Researcher: The target is a fungal Hypervirulence associated protein TUDOR domain-containing protein, with this sequence: MSSFTDKHGQEIDMGDTVSAKARGGKHAGEVIDLVSTKGEAEERGVKIPPKVILRDQHGHEKAHNPGTLIHGDDPRKEE

The starting nanobody, numbered sequentially along its chain, is: QVQLVESGGGLVQAGASLRLSCAASGSSDVVGYLFDGWYRQAPGKQRELVAAINDGNGATNYADSVKGRFTISRDRAKNMVYLQMNSLKPEDTAVYYCNFLYRYSRRGKSSWGQGTQVTVSS

Co-folded model of the target and the binder:
């Protein structure tokens, strides 16, 4: 069974605020879904579970691998 | 699934106030709510988060452009979320959307309203 833990080993649950750097820059967002099975992945249109679905500040949903995420207080700053 | 309806938009003068409401229905299988938010989209611009409130701890988050002027609040017993908008500026003109994030079964889901227009004239 897959588990949902971030880069630092913290458990990820729906509603958490997390950030990621791997997809076109820094993104912070809310966890809106946790995808653990192939059936759930097919429903969501994502490939290989486990995936964490984030909603960004624009309301866009993007899938991330759990281990690429960091919990917390990422105050997004424009560069 | 949860269905959302926004209301309270309209045409007002700069400096005026408006209160937006978001009513939720269709919640038979909701296990719990997680996050509520207001977004807005002006013509030709990307949708942006305006205000959000964490359902668990009540923490709020606001876009820099509205801090000090807008206040998000909720009444969970009535399944309502509100946006109090004070000191409105022409730059606040947009369609405002509410969004609820909720737990459904063992998964998460979000719902969007249809939007309500806010127009601020000088």
């Amino acid at each position: 069974m897959s588990s949902f833990t971030d880069k630092h080993g913290q458990e990820i649950d729906m509603g958490d605020t997390v950030s990621a750097k791997a997809r076109g820059g820094k993104h912070a967002g809310e966890v809106i879904d946790l995808v653990s099975t192939k059936g759930e992945a097919e429903e969501r249109g994502v490939k290989i579970p486990p995936k964490v679905i984030l909603r960004d500040q624009h309301g866009h949903e993007k899938a991330h691998n759990p281990g690429t995420l960091i919990h917390g207080d990422d105050p997004r700053k424009e560069e | 699934q949860v269905q959302l309806v926004e209301s309270g938009g309209g045409l007002v003068q700069a400096g005026a106030s408006l209160r937006l409401s978001c009513a939720a229905s269709g919640s038979s299988d909701v296990v719990g709510y997680l996050f509520d938010g207001w977004y807005r989209q002006a013509p030709g611009k990307q949708r942006e988060l305006v205000a959000a409130i964490n359902d668990g701890n009540g923490a709020t988050n606001y876009a820099d452009s509205v801090k000090g002027r807008f206040t998000i609040s909720r009444d969970r017993a009535k399944n309502m979320v509100y946006l109090q908008m004070n000191s409105l500026k022409p730059e606040d003109t947009a369609v405002y959307y509410c969004n609820f994030l909720y737990r459904y079964s063992r998964r998460g889901k979000s719902s969007w309203g249809q939007g309500t227009q806010v127009t601020v004239s000088s």

Modeller: All structures and outcomes here are computed predictions, with no experimental check.

Researcher: Is N99D/R107H something I'd regret ordering, binding-wise?

Modeller: Probably; predicted binding gets worse. In the starting design, our current parent, CDR3's R107 forms salt bridges with target D33, E40 and E43, while N99 hydrogen-bonds to target R55. The variant has no reliable pose, so its contacts are unknown. Histidine, shorter and mostly neutral, may serve that acidic cluster poorly.

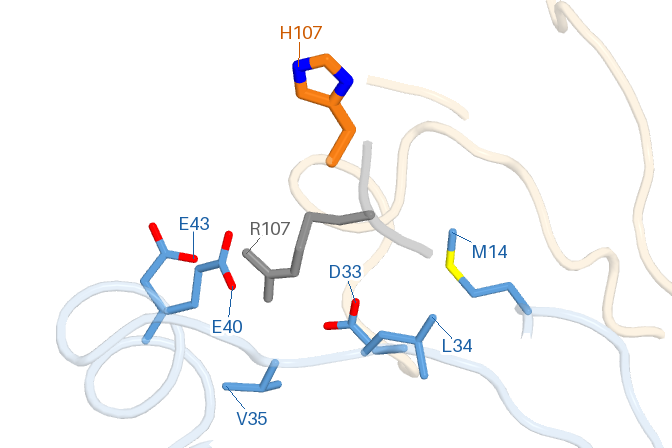
R107H on the parent's pose near target D33, E40 and E43, with the old side chain gray, the new one orange and target residues blue. The close-ups each come from a single predicted structure, whose polar contacts are dashed; some don't hold up in repeat predictions, and the text doesn't count them.

Researcher: True or false: relative to the parent, L34Q/R107N would favor binding.

Modeller: False; it is predicted to disfavor binding, and its placement is uncertain. The binder's L34, in CDR1, rests against target M14. Glutamine makes that contact polar, while asparagine removes the charge at 107. Either could be costly.

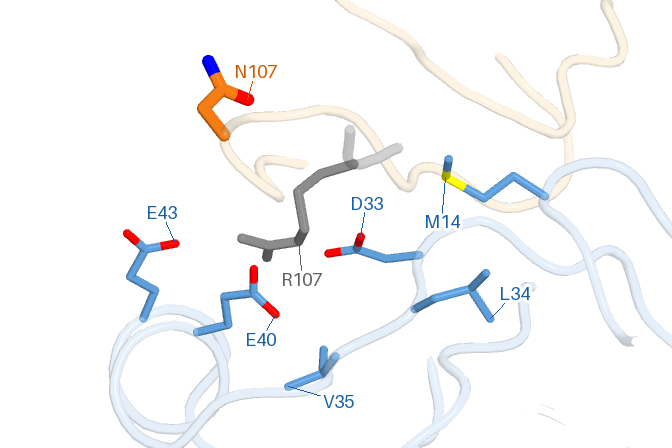
R107N on the parent's pose, with target D33, E40 and E43.

Researcher: What's the effect of L34F/R103K on binding?

Modeller: Negative, as modelled, with no clear docking position. CDR3's R103 pairs with target D13 and joins the binder's L34 against target M14. Lysine keeps the charge but lacks arginine's flat tip, and phenylalanine adds bulk, so shape may matter here.

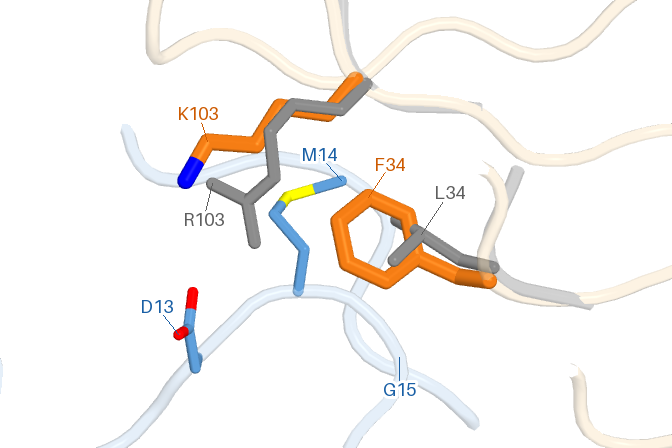
L34F/R103K with target D13, M14 and G15.

Researcher: Is the G56R/L101V variant an improvement over the parent?

Modeller: Yes, a predicted improvement, and it becomes the parent. CDR2's G56 has no consistent contact, whereas arginine forms a salt bridge with target D16, hydrogen-bonds to the M14 backbone and lies against G15. In CDR3, valine keeps leucine's contact with target I32, and the binder's R107 no longer sits close to the like-charged target R44. The new arginine is the likelier contributor, though neither substitution appears alone.

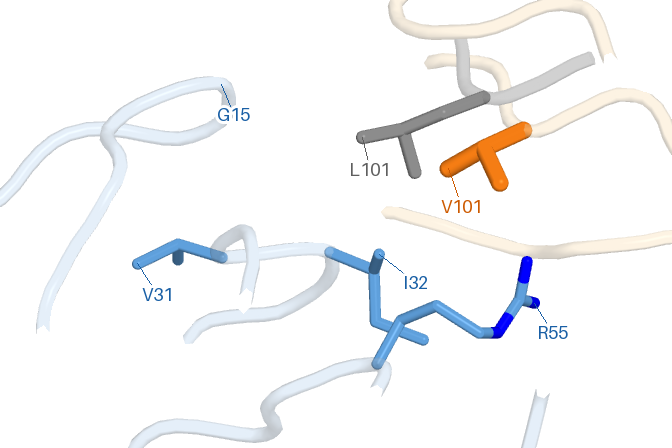
L101V with target G15, V31, I32 and R55.

Researcher: Would I regret ordering L34F/F35E/V101Y/G108Q?

Modeller: Probably; predicted binding gets much worse, and no pose is trustworthy. The parent's F35, in CDR1, lies against target G15 and E30, so glutamate could put two negative charges together. CDR3's G108 hydrogen-bonds through its backbone to target D33, where a side chain may not fit. The rings at 34 and 101 might add crowding.

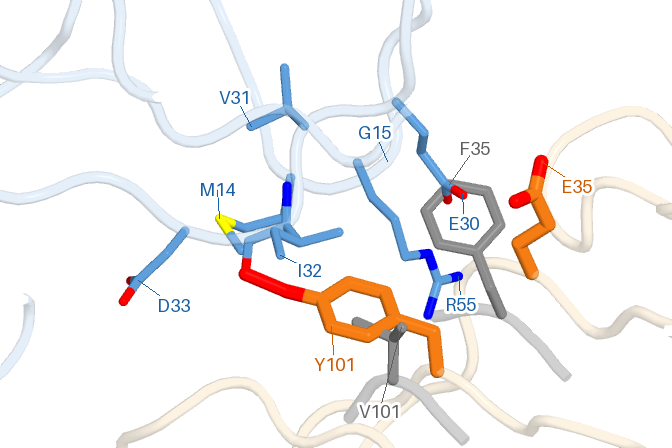
F35E/V101Y with target G15, E30 and I32.

Researcher: True or false: L34M/N54I/N99H/G108A would favor binding over the parent.

Modeller: False; it is expected to disfavor binding strongly, leaving the arrangement unresolved. CDR2's N54 only grazes target G15, but the other three residues contact target M14, R55 and D33. Even alanine restricts backbone shapes open to glycine, though four simultaneous changes obscure the cause.

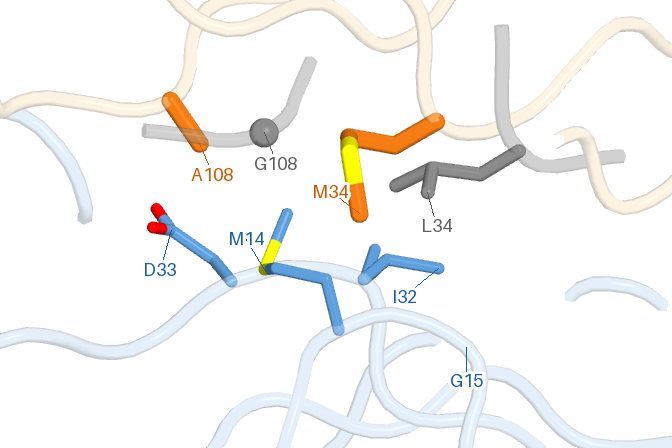
G108A/L34M with target M14, I32 and D33.

Researcher: What does F35I/V101D/R107W/G108K do to binding?

Modeller: Negative, and strongly so in the prediction, which finds no convincing fit. Aspartate puts a charge where valine meets the nonpolar target I32, and tryptophan cannot form R107's salt bridges. The parent's contacts from 35 to target E30 and from 108 to D33 are also at risk.

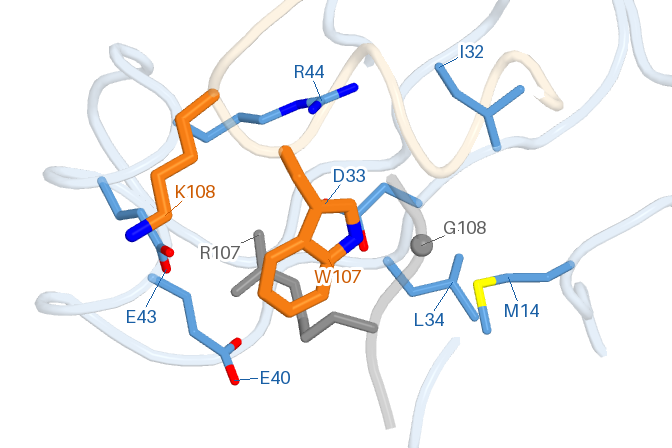
R107W/G108K on the parent's pose, with target D33, E40 and E43.

Researcher: Does G32E/F35Q/N54I/S110M improve on the parent?

Modeller: Yes, it is a computed improvement and the new parent. Q35 trades phenylalanine's packing on target G15 and E30 for a hydrogen bond to R55, while I54 now packs against E30, apparently taking over that role. N54I also appears in an earlier losing variant, so its presence guarantees nothing.

Position 32 in CDR1 goes from no stable contact to brushing target M14. In CDR3, methionine exchanges S110's hydrogen bonds to target R55 and E61 for light contacts. Elsewhere, the binder's N61 gains a hydrogen bond to the target's Q57 backbone, and framework L49 replaces Y39 and Q46 against target H58. The gain belongs to the whole set.

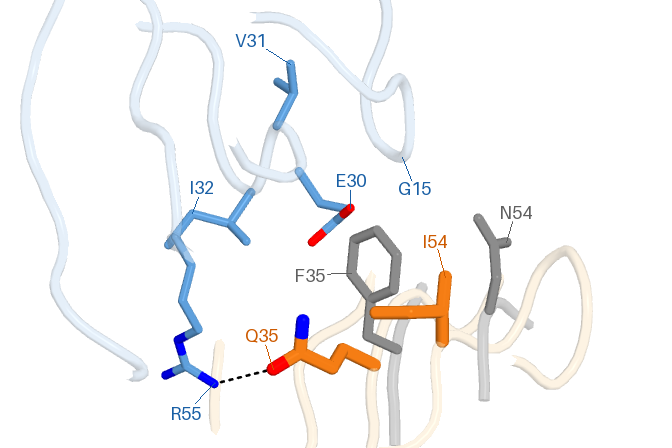
F35Q/N54I with target G15, E30 and R55.

Researcher: Binding-wise, would I regret I54D/R56V/N61I/R106G?

Modeller: Probably; modelled binding is far worse, with no dependable pose. Aspartate would face the like-charged target E30, and valine and isoleucine cannot make the polar bonds of R56 and N61. Glycine also removes CDR3's R106 side chain, which hydrogen-bonds to target S36 and pairs with E40.

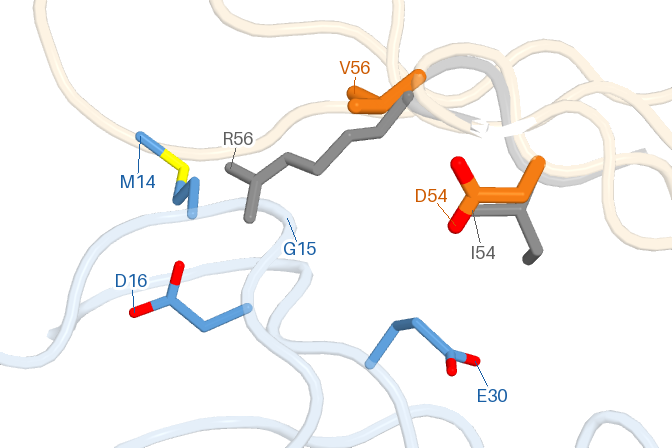
R56V/I54D on the parent's pose, with target M14, D16 and E30.

Researcher: True or false: Q35W/R56S would favor binding relative to the parent.

Modeller: False; the prediction strongly disfavors it and leaves its position in doubt. Serine has neither arginine's reach nor its charge for target D16. Tryptophan may be too bulky to stand in for Q35 beside target R55.

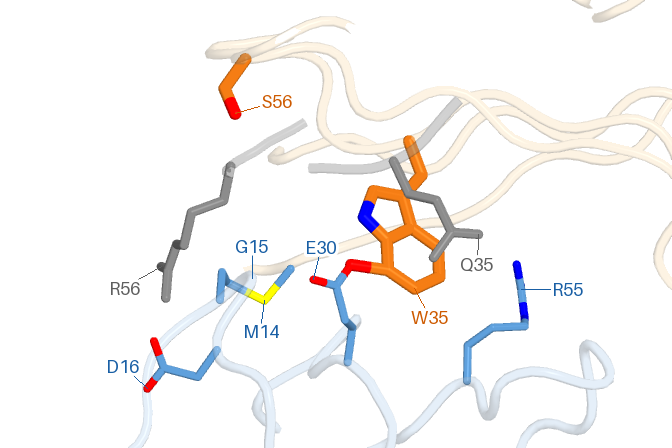
Q35W/R56S with target D16, E30 and R55.

Researcher: What's the effect of N99E/R106F on binding?

Modeller: Negative, by a wide predicted margin, with no settled complex. Glutamate might seem a natural replacement for N99 opposite target R55, but phenylalanine cannot keep R106's bonds to target S36 and E40. That loss could mask a benefit, or both changes could hurt.

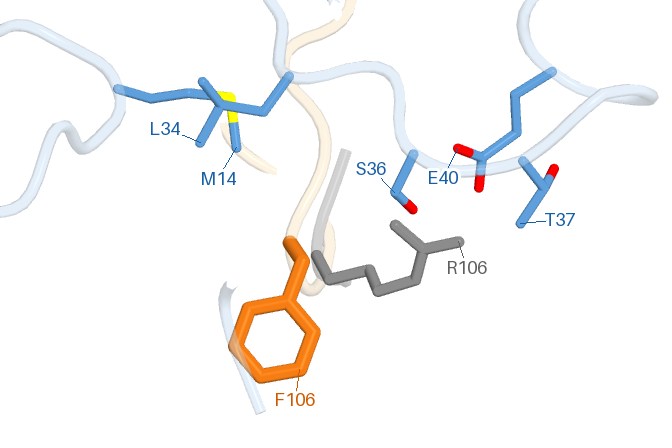
R106F on the parent's pose, with target S36 and E40.

Researcher: Is the N99Q/G108K variant better than the parent?

Modeller: No, it is a large predicted step backward, without a credible pose. Glutamine lengthens the amide that bonds to target R55. Lysine could in principle pair with target D33, but it may instead disturb the backbone hydrogen bond G108 makes there.

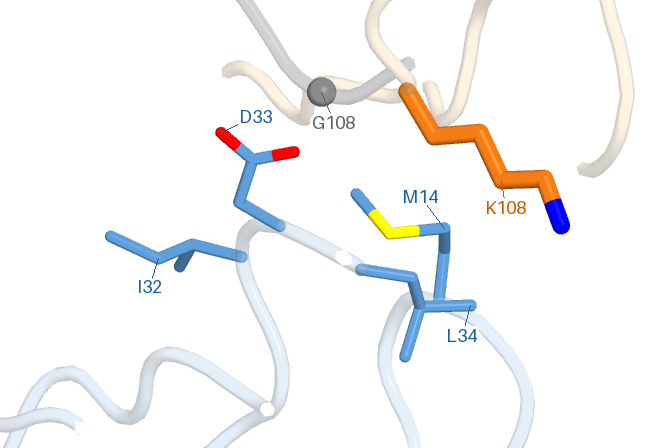
G108K with target I32, D33 and L34.

Researcher: Is V101I/R103T an order I'd regret?

Modeller: Probably; expected binding falls sharply, and the docking is uncertain. Isoleucine is a modest change against target I32, where both leucine and valine fit. I suspect threonine more, since it cannot form R103's salt bridge with target D13 and offers less surface to M14.

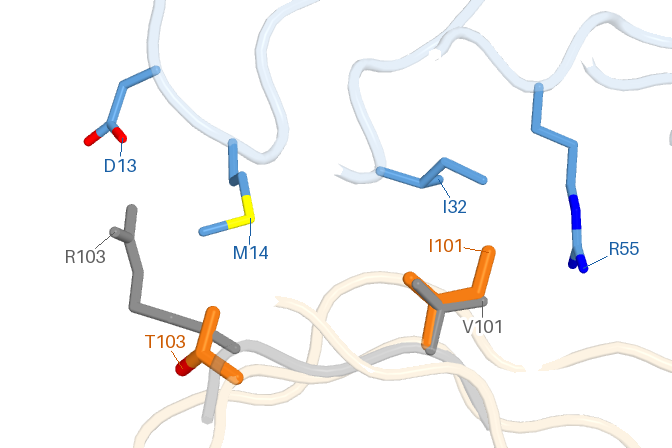
R103T/V101I on the parent's pose, with target D13, M14 and I32.

Researcher: True or false: D36E/M110E would favor binding compared with the parent.

Modeller: True, as predicted, and it is carried forward. Position 36 in CDR1 has no lasting contact either way. At 110, methionine's glancing contacts give way to a salt bridge with target R55, and the binder's K109 gains another with target E43.

These plausibly outweigh the costs. The binder's Q35 and N99 lose their hydrogen bonds to target R55, and N61 loses its bond to Q57. Like charges also approach, with E110 near target E61 and R107 again near target R44. An indirect contribution from D36E remains possible.

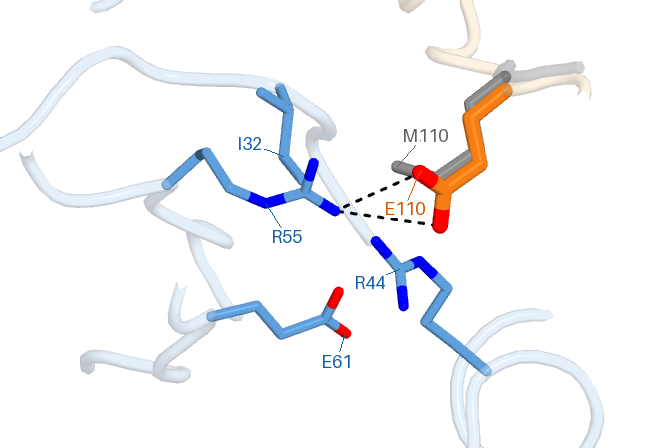
M110E with target I32, R44, R55 and E61.

Researcher: How does L34F/R56F affect binding?

Modeller: Negative, heavily so in the model, which cannot place the variant reliably. A ring at 56 can neither pair with target D16 nor hydrogen-bond to the M14 backbone. L34F may also fit poorly against target M14, though it always comes with other substitutions.

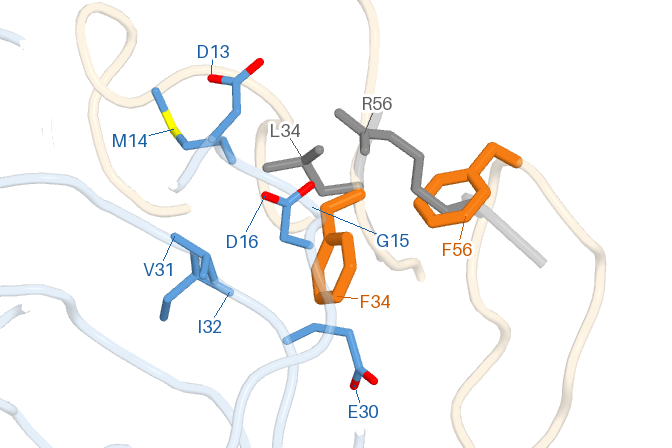
R56F/L34F on the parent's pose, with target M14, G15 and D16.

Researcher: Is R56N/V101R an improvement on the parent?

Modeller: No, it is computed to be a big step backward, with no firm pose. Asparagine can hydrogen-bond but offers target D16 no positive charge. Arginine at 101 replaces a compact nonpolar contact on target I32 with a long, charged side chain.

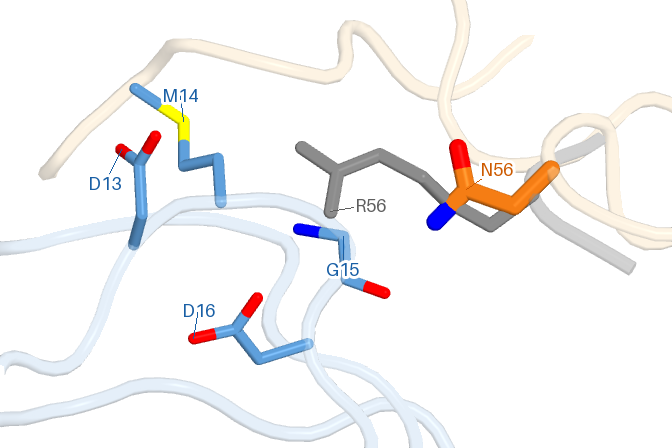
R56N on the parent's pose, with target M14, G15 and D16.

Researcher: Would I regret ordering R106Y/R107Y?

Modeller: Probably; predicted binding is much worse, and the complex is ill-defined. The parent's two arginines supply salt bridges to target D33, E40 and E43. Tyrosines keep bulk and some hydrogen-bonding ability, so the drop suggests this patch needs charge, though ring shape could matter too.

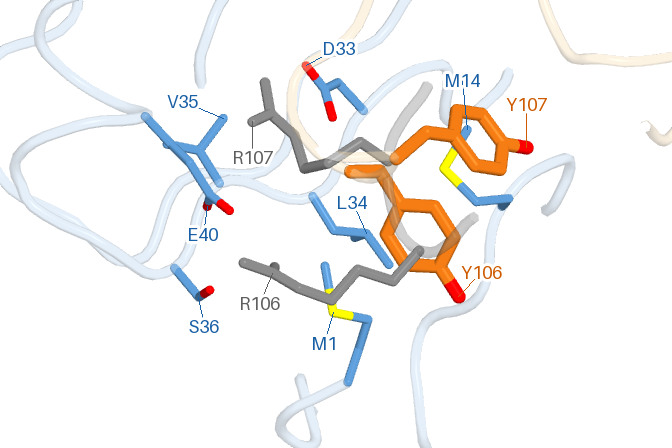
R107Y/R106Y with target D33, S36 and E40.

Researcher: True or false: against the parent, R107K/G108L would favor binding.

Modeller: False; it is predicted to disfavor binding greatly, with no secure placement. Lysine keeps the charge but may not span target D33, E40 and E43 as arginine does. Alternatively, leucine may disrupt the backbone approach of 108 to target D33.

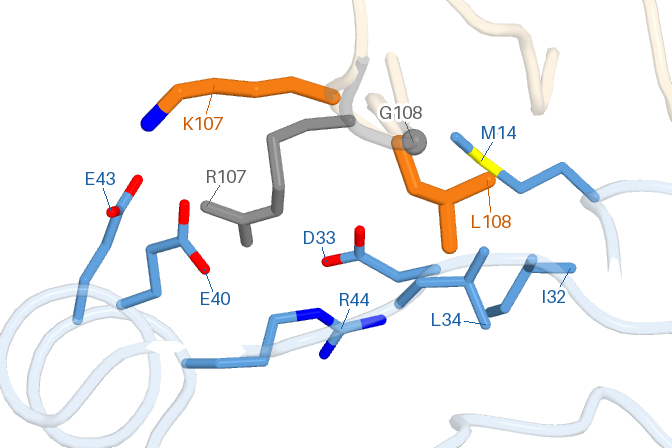
R107K/G108L on the parent's pose, with target D33, E40 and E43.

Researcher: Which design is best overall?

Modeller: The D36E/M110E variant, which differs from the start by G32E/F35Q/D36E/N54I/G56R/L101V/S110E. It is predicted to bind far better than the start, with moderate confidence in its interface. Its sequence is: QVQLVESGGGLVQAGASLRLSCAASGSSDVVEYLQEGWYRQAPGKQRELVAAIIDRNGATNYADSVKGRFTISRDRAKNMVYLQMNSLKPEDTAVYYCNFVYRYSRRGKESWGQGTQVTVSS

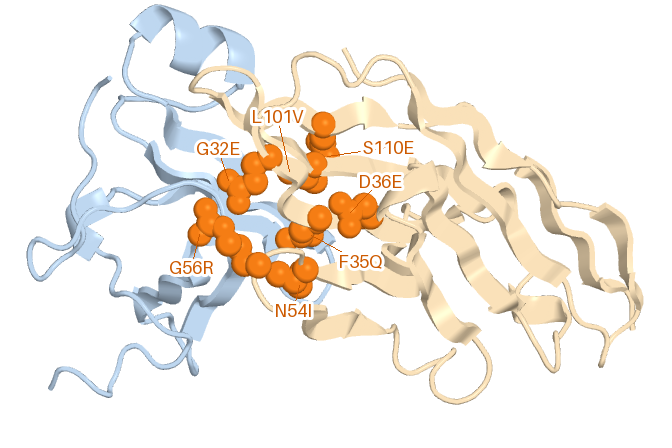
The final complex, with the target pale blue, the binder pale orange and side chains that differ from the start as orange spheres.

Researcher: What does this target want from a binder?

Modeller: The predictions favor complementary charges, with binder arginines at 56 for target D16, at 103 for D13, and at 106 and 107 for the patch of D33, E40 and E43, supported by K109. The target's R55 suits glutamate at 110, with the binder's Q35 alongside and a hydrogen bond from framework Y39.

They also favor moderately sized nonpolar side chains, with the binder's L34 on target M14, I54 on E30, V101 on I32 and L49 on H58 and G59. Glycine at 108 keeps a backbone hydrogen bond to target D33.

Predicted binding falls in variants that replace those arginines, even with lysine, add a side chain at 108, or put a ring or charge at 101. Every substitution always comes with others, so these are preferences inferred from combinations.